# Designing a minibinder against a Kurthia XRE family regulator

The target is an XRE family transcriptional regulator from Kurthia, or possibly one domain of it: MNREEIIQIVSEKIKLIRTENSYTQDQMADIVGISKKTLVQIEKQRIACGWNVAVTICALFRDSTILQNVMGGDPLEVIELTAHDCITRPMKTTPNTNVWWKTLEETTAYRLQQNLLSHHYRIVDTEGFRIFTSFDEPLTRDHYAKIQ

The starting design is a 68-residue minibinder: MSEEEEEEFDFDTDRIEAHSVAIQQSIDALKEFSGVYTKEDKLFFVNRIEESSKKIKEIIAEQKKLLA

Predicted complex (target, then binder):
Amino acid sequence: MNREEIIQIVSEKIKLIRTENSYTQDQMADIVGISKKTLVQIEKQRIACGWNVAVTICALFRDSTILQNVMGGDPLEVIELTAHDCITRPMKTTPNTNVWWKTLEETTAYRLQQNLLSHHYRIVDTEGFRIFTSFDEPLTRDHYAKIQ
Amino acid sequence: MSEEEEEEFDFDTDRIEAHSVAIQQSIDALKEFSGVYTKEDKLFFVNRIEESSKKIKEIIAEQKKLLA
């Protein structure tokens, strides 16, 4: 999943995300930091949102059911990986987010998983920490082999 | 008295639609990934459908109250 695809997703879903949260267009425009006129044009699909708007929506509405169901649970992780080849910062995963991931391989210490919606990869340890994630499968598999 | 000043009641279809889309997305996930999902995974999406349905019921109750 790349920047252009994320912009398209957010542009198509922004009205649903707003109304999911019962926000008015005035409230949403203020939250996102754009004019109401710009928001109306995006919602009518007359223009696409800017990348900065897409990032803002993914960050501030990361718990939106609408976004989670199209981006694979964590929209913020997806947008971070558009900027970085990988993320190695350990982060505790939430148990109820396992629905977004299929396990490709498992050892006694680690699981290699792929996201069902975004298709990016991660390595999780037995304590439930994501210790590595990337869109790059060879990079992830090399890391997975190395840490054994 | 003119009924032109009737409440300009418009059923809030946009809010209902958002939760209806969330239901459909959960159904689509259950259909597409049924071969990968455990019983617990399927229950997660069934619970999301239930949550979204409750939101729709709340909105409908609110709208009926405005009609009365």

The site takes in a target helix carrying K15, L16, T19 and E20, the following loop at S22, a helical stretch from T65 to N69, and a largely hydrophobic patch around V99, W100, L116 and L117. The binder's first helix runs across these features, while its loop and second helix lie near V99 and W100.

All structures and outcomes here come from computer prediction, with nothing measured at the bench. Each round makes substitutions in the binder and is compared with the working design, the best so far.

## Helix 1 and its neighbors

What happens with A22S and F33E, when A22 rests against target T65 and F33 against target L116 and L117? Predicted affinity is far lower, and the starting design stays. No reliable pose emerges, so new contacts cannot be read. A carboxylate beside two leucines is plausibly costly, but the serine may contribute too.

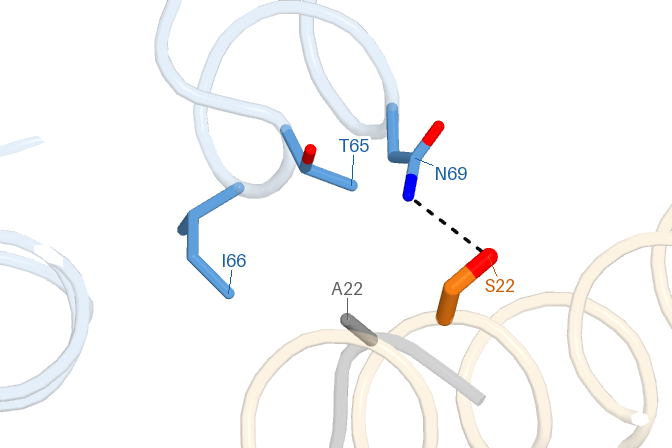
A22S near target T65, I66 and N69, with the old side chain gray, the new one orange and target residues blue. The close-ups each come from a single predicted structure, whose polar contacts are dashed; a bond that most other predictions lack is treated as absent in the text.

Neither A29 nor S53 holds a steady contact with the target, so what do A29Y and S53T do? The pair comes out ahead in the prediction and becomes the working design. Y29 hydrogen-bonds to the backbone of target N69 and lies against N69, W100 and L117, while T53 makes no steady contact. Binder R48 gains a hydrogen bond to N69, though Q25 loses its packing on target I66 and F33 loses target L117. The ring's added contact could explain the gain, but neither substitution is tested alone here.

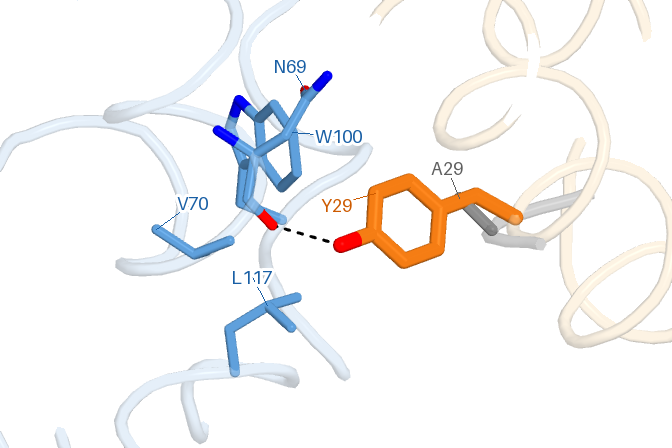
A29Y with target N69, V70, W100 and L117.

R15 touches target T19 and hydrogen-bonds to target S22, and A18 sits against target L16, T19 and E20. How do R15G and A18V fare? By the model, this design is much less likely to bind. G15 has no steady contact, while V18 keeps alanine's partners and adds target I66. Binder F11 and H19 lose target Y23 and E20, respectively. Losing arginine's contacts, loosening the helix with glycine and crowding by valine are all possible causes.

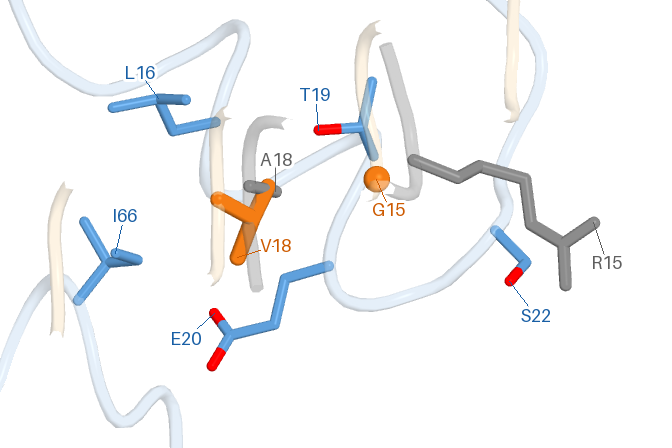
A18V and R15G with target L16, T19, E20, S22 and I66.

What about R15K and D41E, which keep both charges while replacing the arginine at target T19 and S22 and the aspartate at target V99? The design falls far behind in the prediction. E41 still meets V99, but K15 only rests on S22, without the hydrogen bond or the T19 contact. This suggests that arginine's broad guanidinium offers more than charge, although D41E may share the blame.

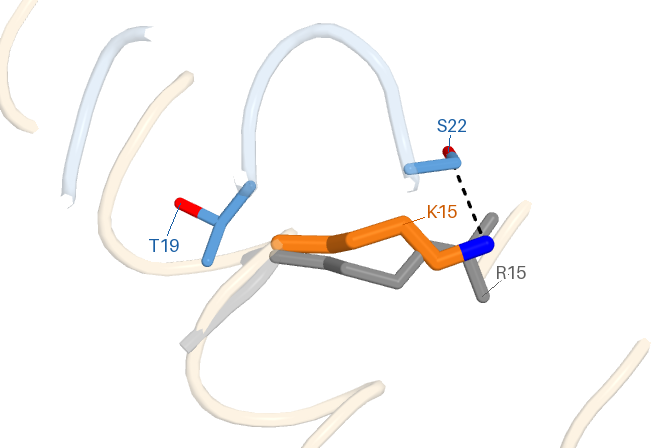
R15K with target T19 and S22.

F33 now lies on target L116, and R48 touches target T65 while hydrogen-bonding to target Q68 and N69. What follows from F33L and R48H? Predicted affinity drops sharply. L33 only grazes L116, and H48 keeps T65 but neither hydrogen bond. Both replacements probably lack reach, though their effects cannot be separated.

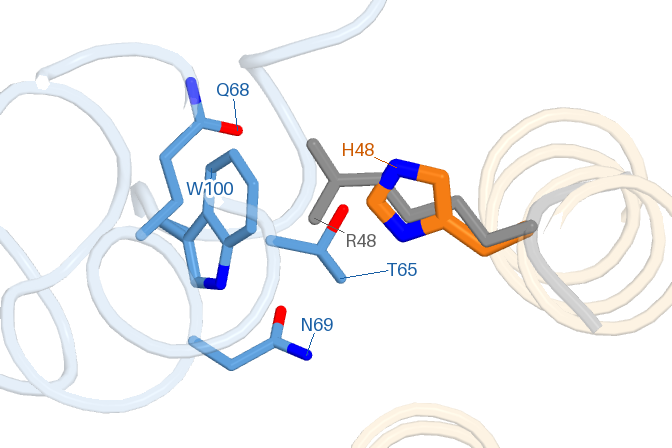
R48H with target T65, Q68, N69 and W100.

## The N-terminus and the patch around target W100

How does the design respond to E3Q and F45L, given that E3 has no steady partner and F45 lies against target V99 and W100? Predicted affinity is about the same, so the working design stays. Neither new residue holds a steady contact. Binder D41 picks up target N98 and R48 hydrogen-bonds to target T65, which may offset the missing ring.

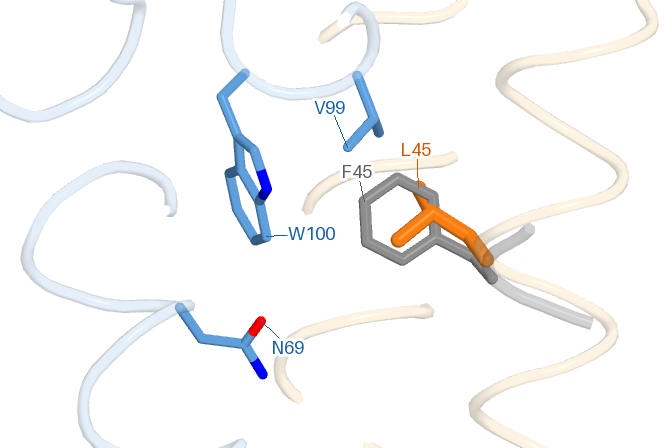
F45L with target N69, V99 and W100.

Does E4A matter, at another position without a steady target contact? The prediction is essentially unchanged. A4 makes no steady contact either, as expected for a position away from the interface.

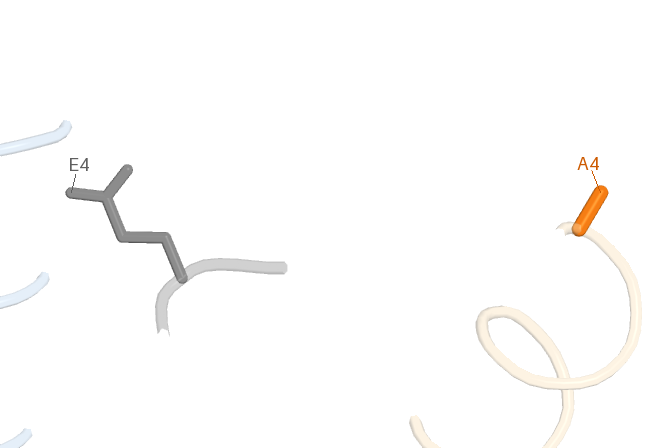
E4A, with the old binder laid onto the new pose and no target residue close enough to draw.

Y29 hydrogen-bonds to the backbone of target N69 and touches N69, W100 and L117. What does Y29H do? The two designs come out level in the prediction, and tyrosine stays. Histidine makes the same contacts, while binder Q25 regains packing on target I66 and F44 touches target W100. Nothing specific to tyrosine seems necessary.

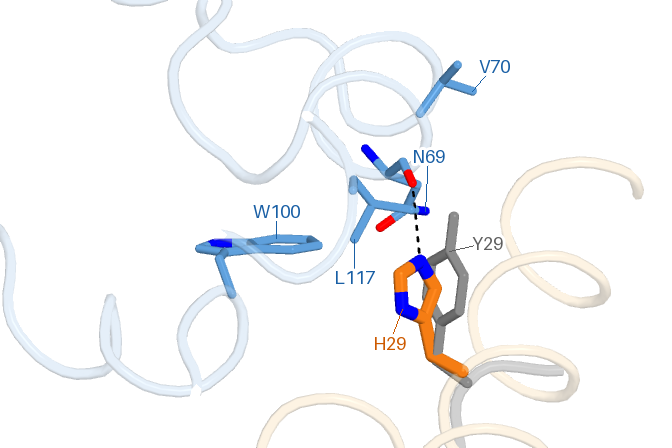
Y29H with target N69, V70, W100 and L117.

What if Y29A removes that ring from target N69, W100 and L117, while Y37W replaces a loop residue that touches target V99 and hydrogen-bonds to its backbone? By the model, binding is about as likely as before, and neither is kept. A29 has no steady contact. W37 retains the hydrogen bond but leans on target L116, and binder Q25 and F33 recover their packing on target I66 and L117. These gains may balance the loss, hinting that a ring at 29 is dispensable.

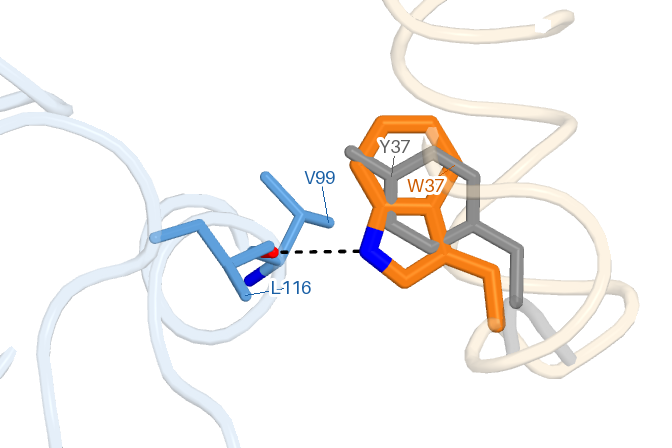
Y37W with target V99 and L116.

With E3 lacking a steady partner and D41 against target V99, what comes of E3Q and D41S? Predicted affinity holds steady, and the working design stands. Q3 finds no partner and S41 still touches V99, so this contact apparently needs no negative charge.

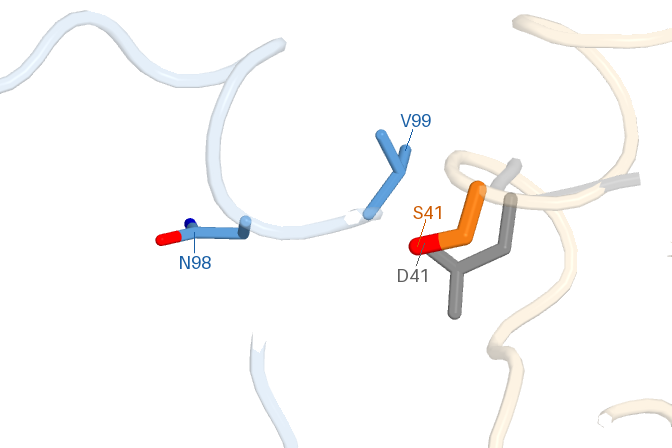
D41S with target N98 and V99.

## The early turns of helix 1

How does R15M fare alone, replacing the arginine that touches target T19 and hydrogen-bonds to target S22? It comes out behind in the prediction. M15 touches S22 but loses T19 and the hydrogen bond. Glycine and lysine lost these too, so arginine's combination of reach and hydrogen bonding probably matters.

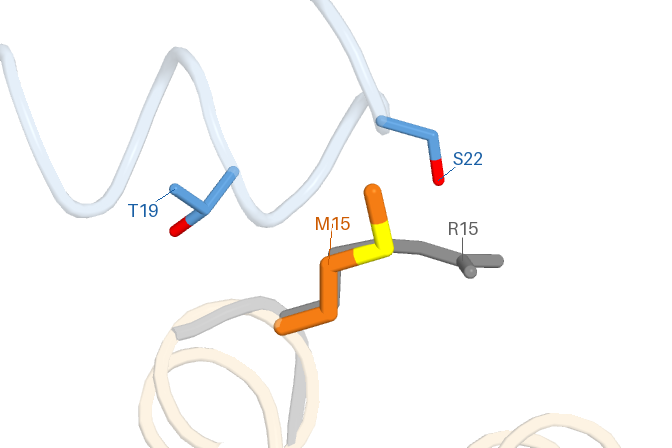
R15M with target T19 and S22.

F11 covers target S22, Y23 and T24, and F45 meets target V99 and W100. What results from F11G and F45M? Predicted affinity is much lower. G11 has no steady contact and M45 keeps only V99. Binder D14 also loses its salt bridge to target K15, and A18 and R48 lose target T19 and T65, respectively. Since leucine at 45 was tolerated, F11G is the likelier cause, though it is not isolated.

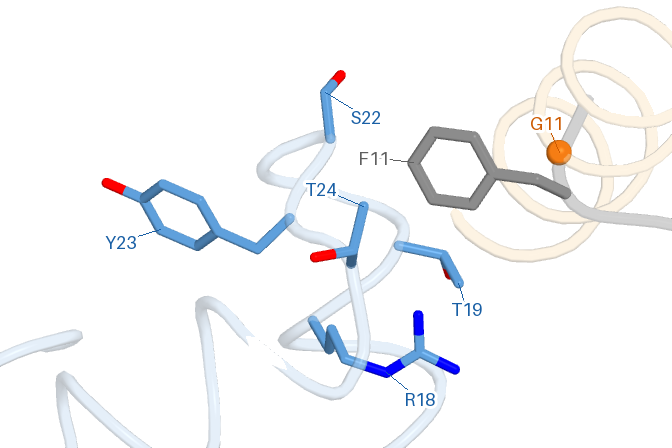
F11G with target R18, T19, S22, Y23 and T24.

D14 forms a salt bridge with target K15 and a backbone hydrogen bond to target T19, while A22 lightly brushes target T65, I66 and N69. What do D14T and A22G bring? The model finds binding far less likely. T14 only rests on T19, G22 brushes the same residues as before, and binder H19 loses target E20. The lost polar contacts may be responsible, or the poorer helix-forming tendency of both replacements.

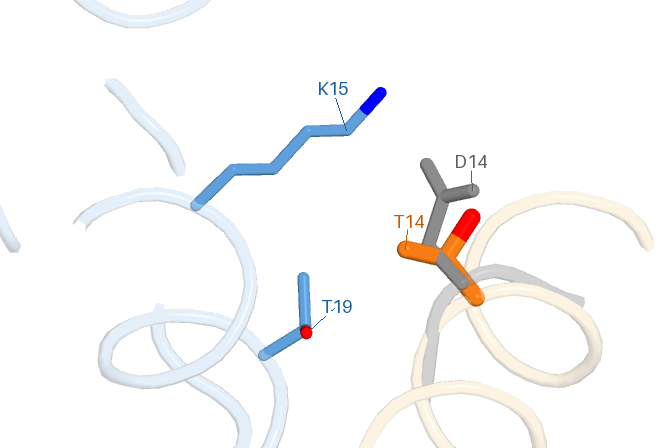
D14T with target K15 and T19.

What is the effect of E3A, where the glutamate has no steady target contact? Predicted affinity is lower. A3 merely grazes target K37, and glutamine was tolerated here in paired substitutions. The contacts do not explain this result.

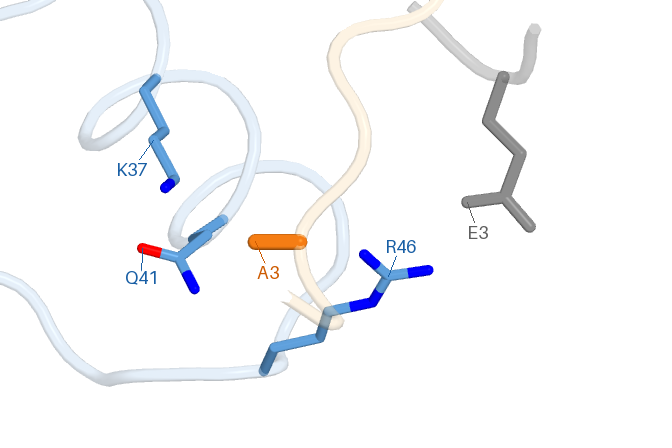
E3A, with the old binder laid onto the new pose, near target K37, Q41 and R46.

## The connecting loop and both helices

Y37 and D41 both touch target V99, with Y37 also hydrogen-bonding to its backbone. How do Y37F and D41G compare? Predicted affinity is higher, and both enter the working design. F37 stays on V99 without the hydrogen bond, G41 scarcely touches it, and binder F44 gains target W100. Shedding a hydroxyl and a charge may help this hydrophobic region settle, but neither substitution can take sole credit.

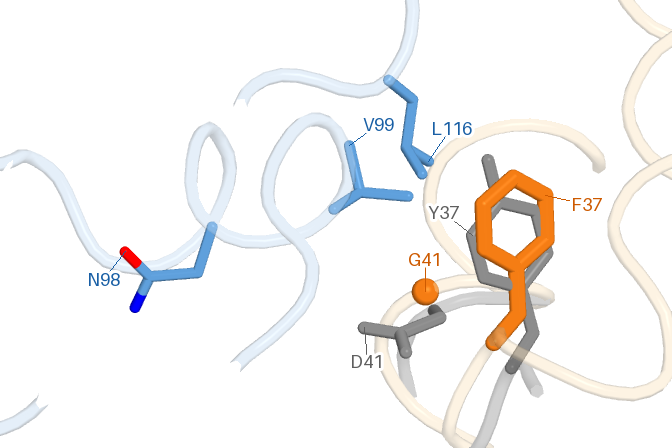
Y37F and D41G with target N98, V99 and L116.

What does A18G do to the position nestled against target L16, T19 and E20? It lands far behind in the prediction. G18 only skims target L16 and I66, and binder H19 and A22 lose target E20 and T65, respectively. Alanine's methyl probably both fills a small space and steadies the helix.

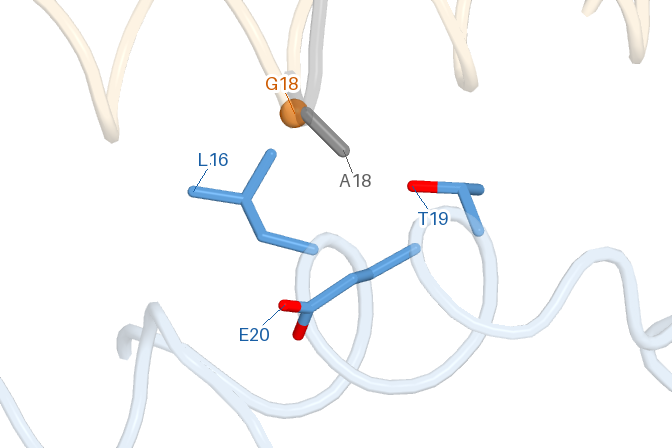
A18G with target L16, T19 and E20.

How does Y29A fare alone in this working design, removing the ring that touches target N69, W100 and L117 and hydrogen-bonds to the N69 backbone? The model rates it more likely to bind, and it is carried forward. A29 and binder F33 now touch target W100, though F44 loses it. Binder Q25 packs against target I66 and hydrogen-bonds to its backbone. A small residue may let helix 1 seat better. Given the earlier rounds at 29, that benefit seems to depend on the other substitutions present.

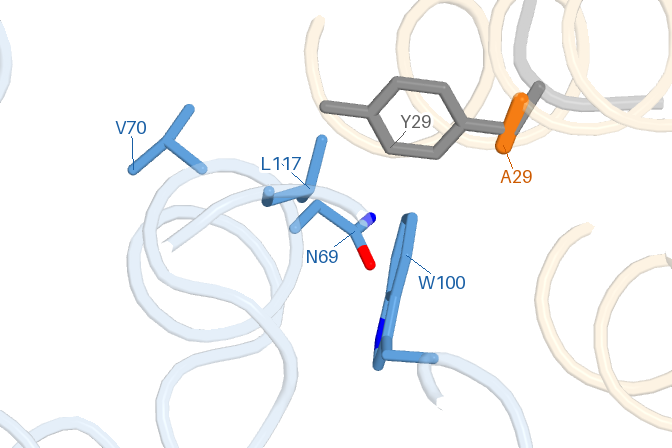
Y29A with target N69, V70, W100 and L117.

G41 makes only glancing contact with target V99, so what does G41Q change? The prediction is a tie, and glycine stays. Q41 touches V99 and hydrogen-bonds to the backbones of target V99 and W101. These bonds may only repay the cost of taking the amide out of water and fixing it in place.

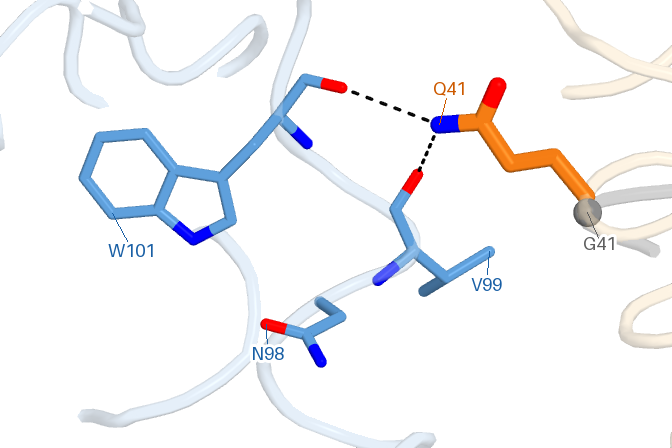
G41Q with target N98, V99 and W101.

F11 rests on target S22 and Y23. What happens with F11Y? Predicted affinity is lower, so phenylalanine stays. Y11 keeps both contacts and adds a hydrogen bond to the S22 backbone. The contacts give no clear reason for the decline, though partly burying a hydroxyl can cost more than its bond returns.

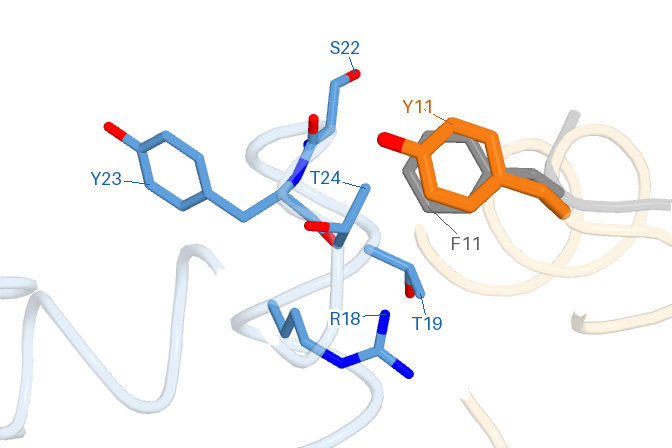
F11Y with target R18, T19, S22, Y23 and T24.

## What this target wants from a binder

The best design overall carries Y37F, D41G and S53T, with position 29 back at alanine. It comes out far ahead of the start in the prediction, with a confidently modelled interface.

Its sequence is: MSEEEEEEFDFDTDRIEAHSVAIQQSIDALKEFSGVFTKEGKLFFVNRIEESTKKIKEIIAEQKKLLA

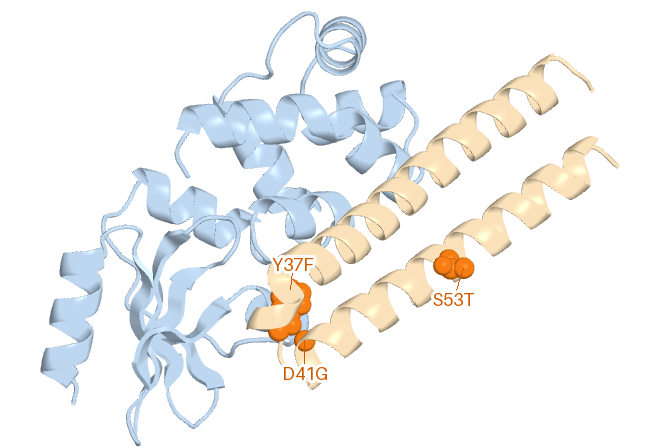
The final complex, with the target pale blue, the binder pale orange and side chains that differ from the start as orange spheres.

Around target L16 to Y23, the predictions favor phenylalanine at binder position 11, arginine at 15 and alanine at 18, each supported by a single substitution. In the middle, binder V21, A22, Q25 and R48 meet target T65 to N69, with glutamine and arginine supplying hydrogen bonds. The evidence for keeping D14, A22, F33 and R48 comes only from paired substitutions, and V21 and Q25 were never varied.

Across target V99, W100, L116 and L117, the predictions favor a hydrophobic face built from binder F33, F37, F44 and F45, with a small alanine at 29 in this setting. Position 41 accepts small or neutral polar side chains, and 45 tolerated leucine.

The predictions argue against glycine at the contact positions of helix 1, against replacing R15 with a residue that is merely long or positive, and, less directly, against a charge at 33. An extra hydrogen bond does not by itself raise predicted affinity.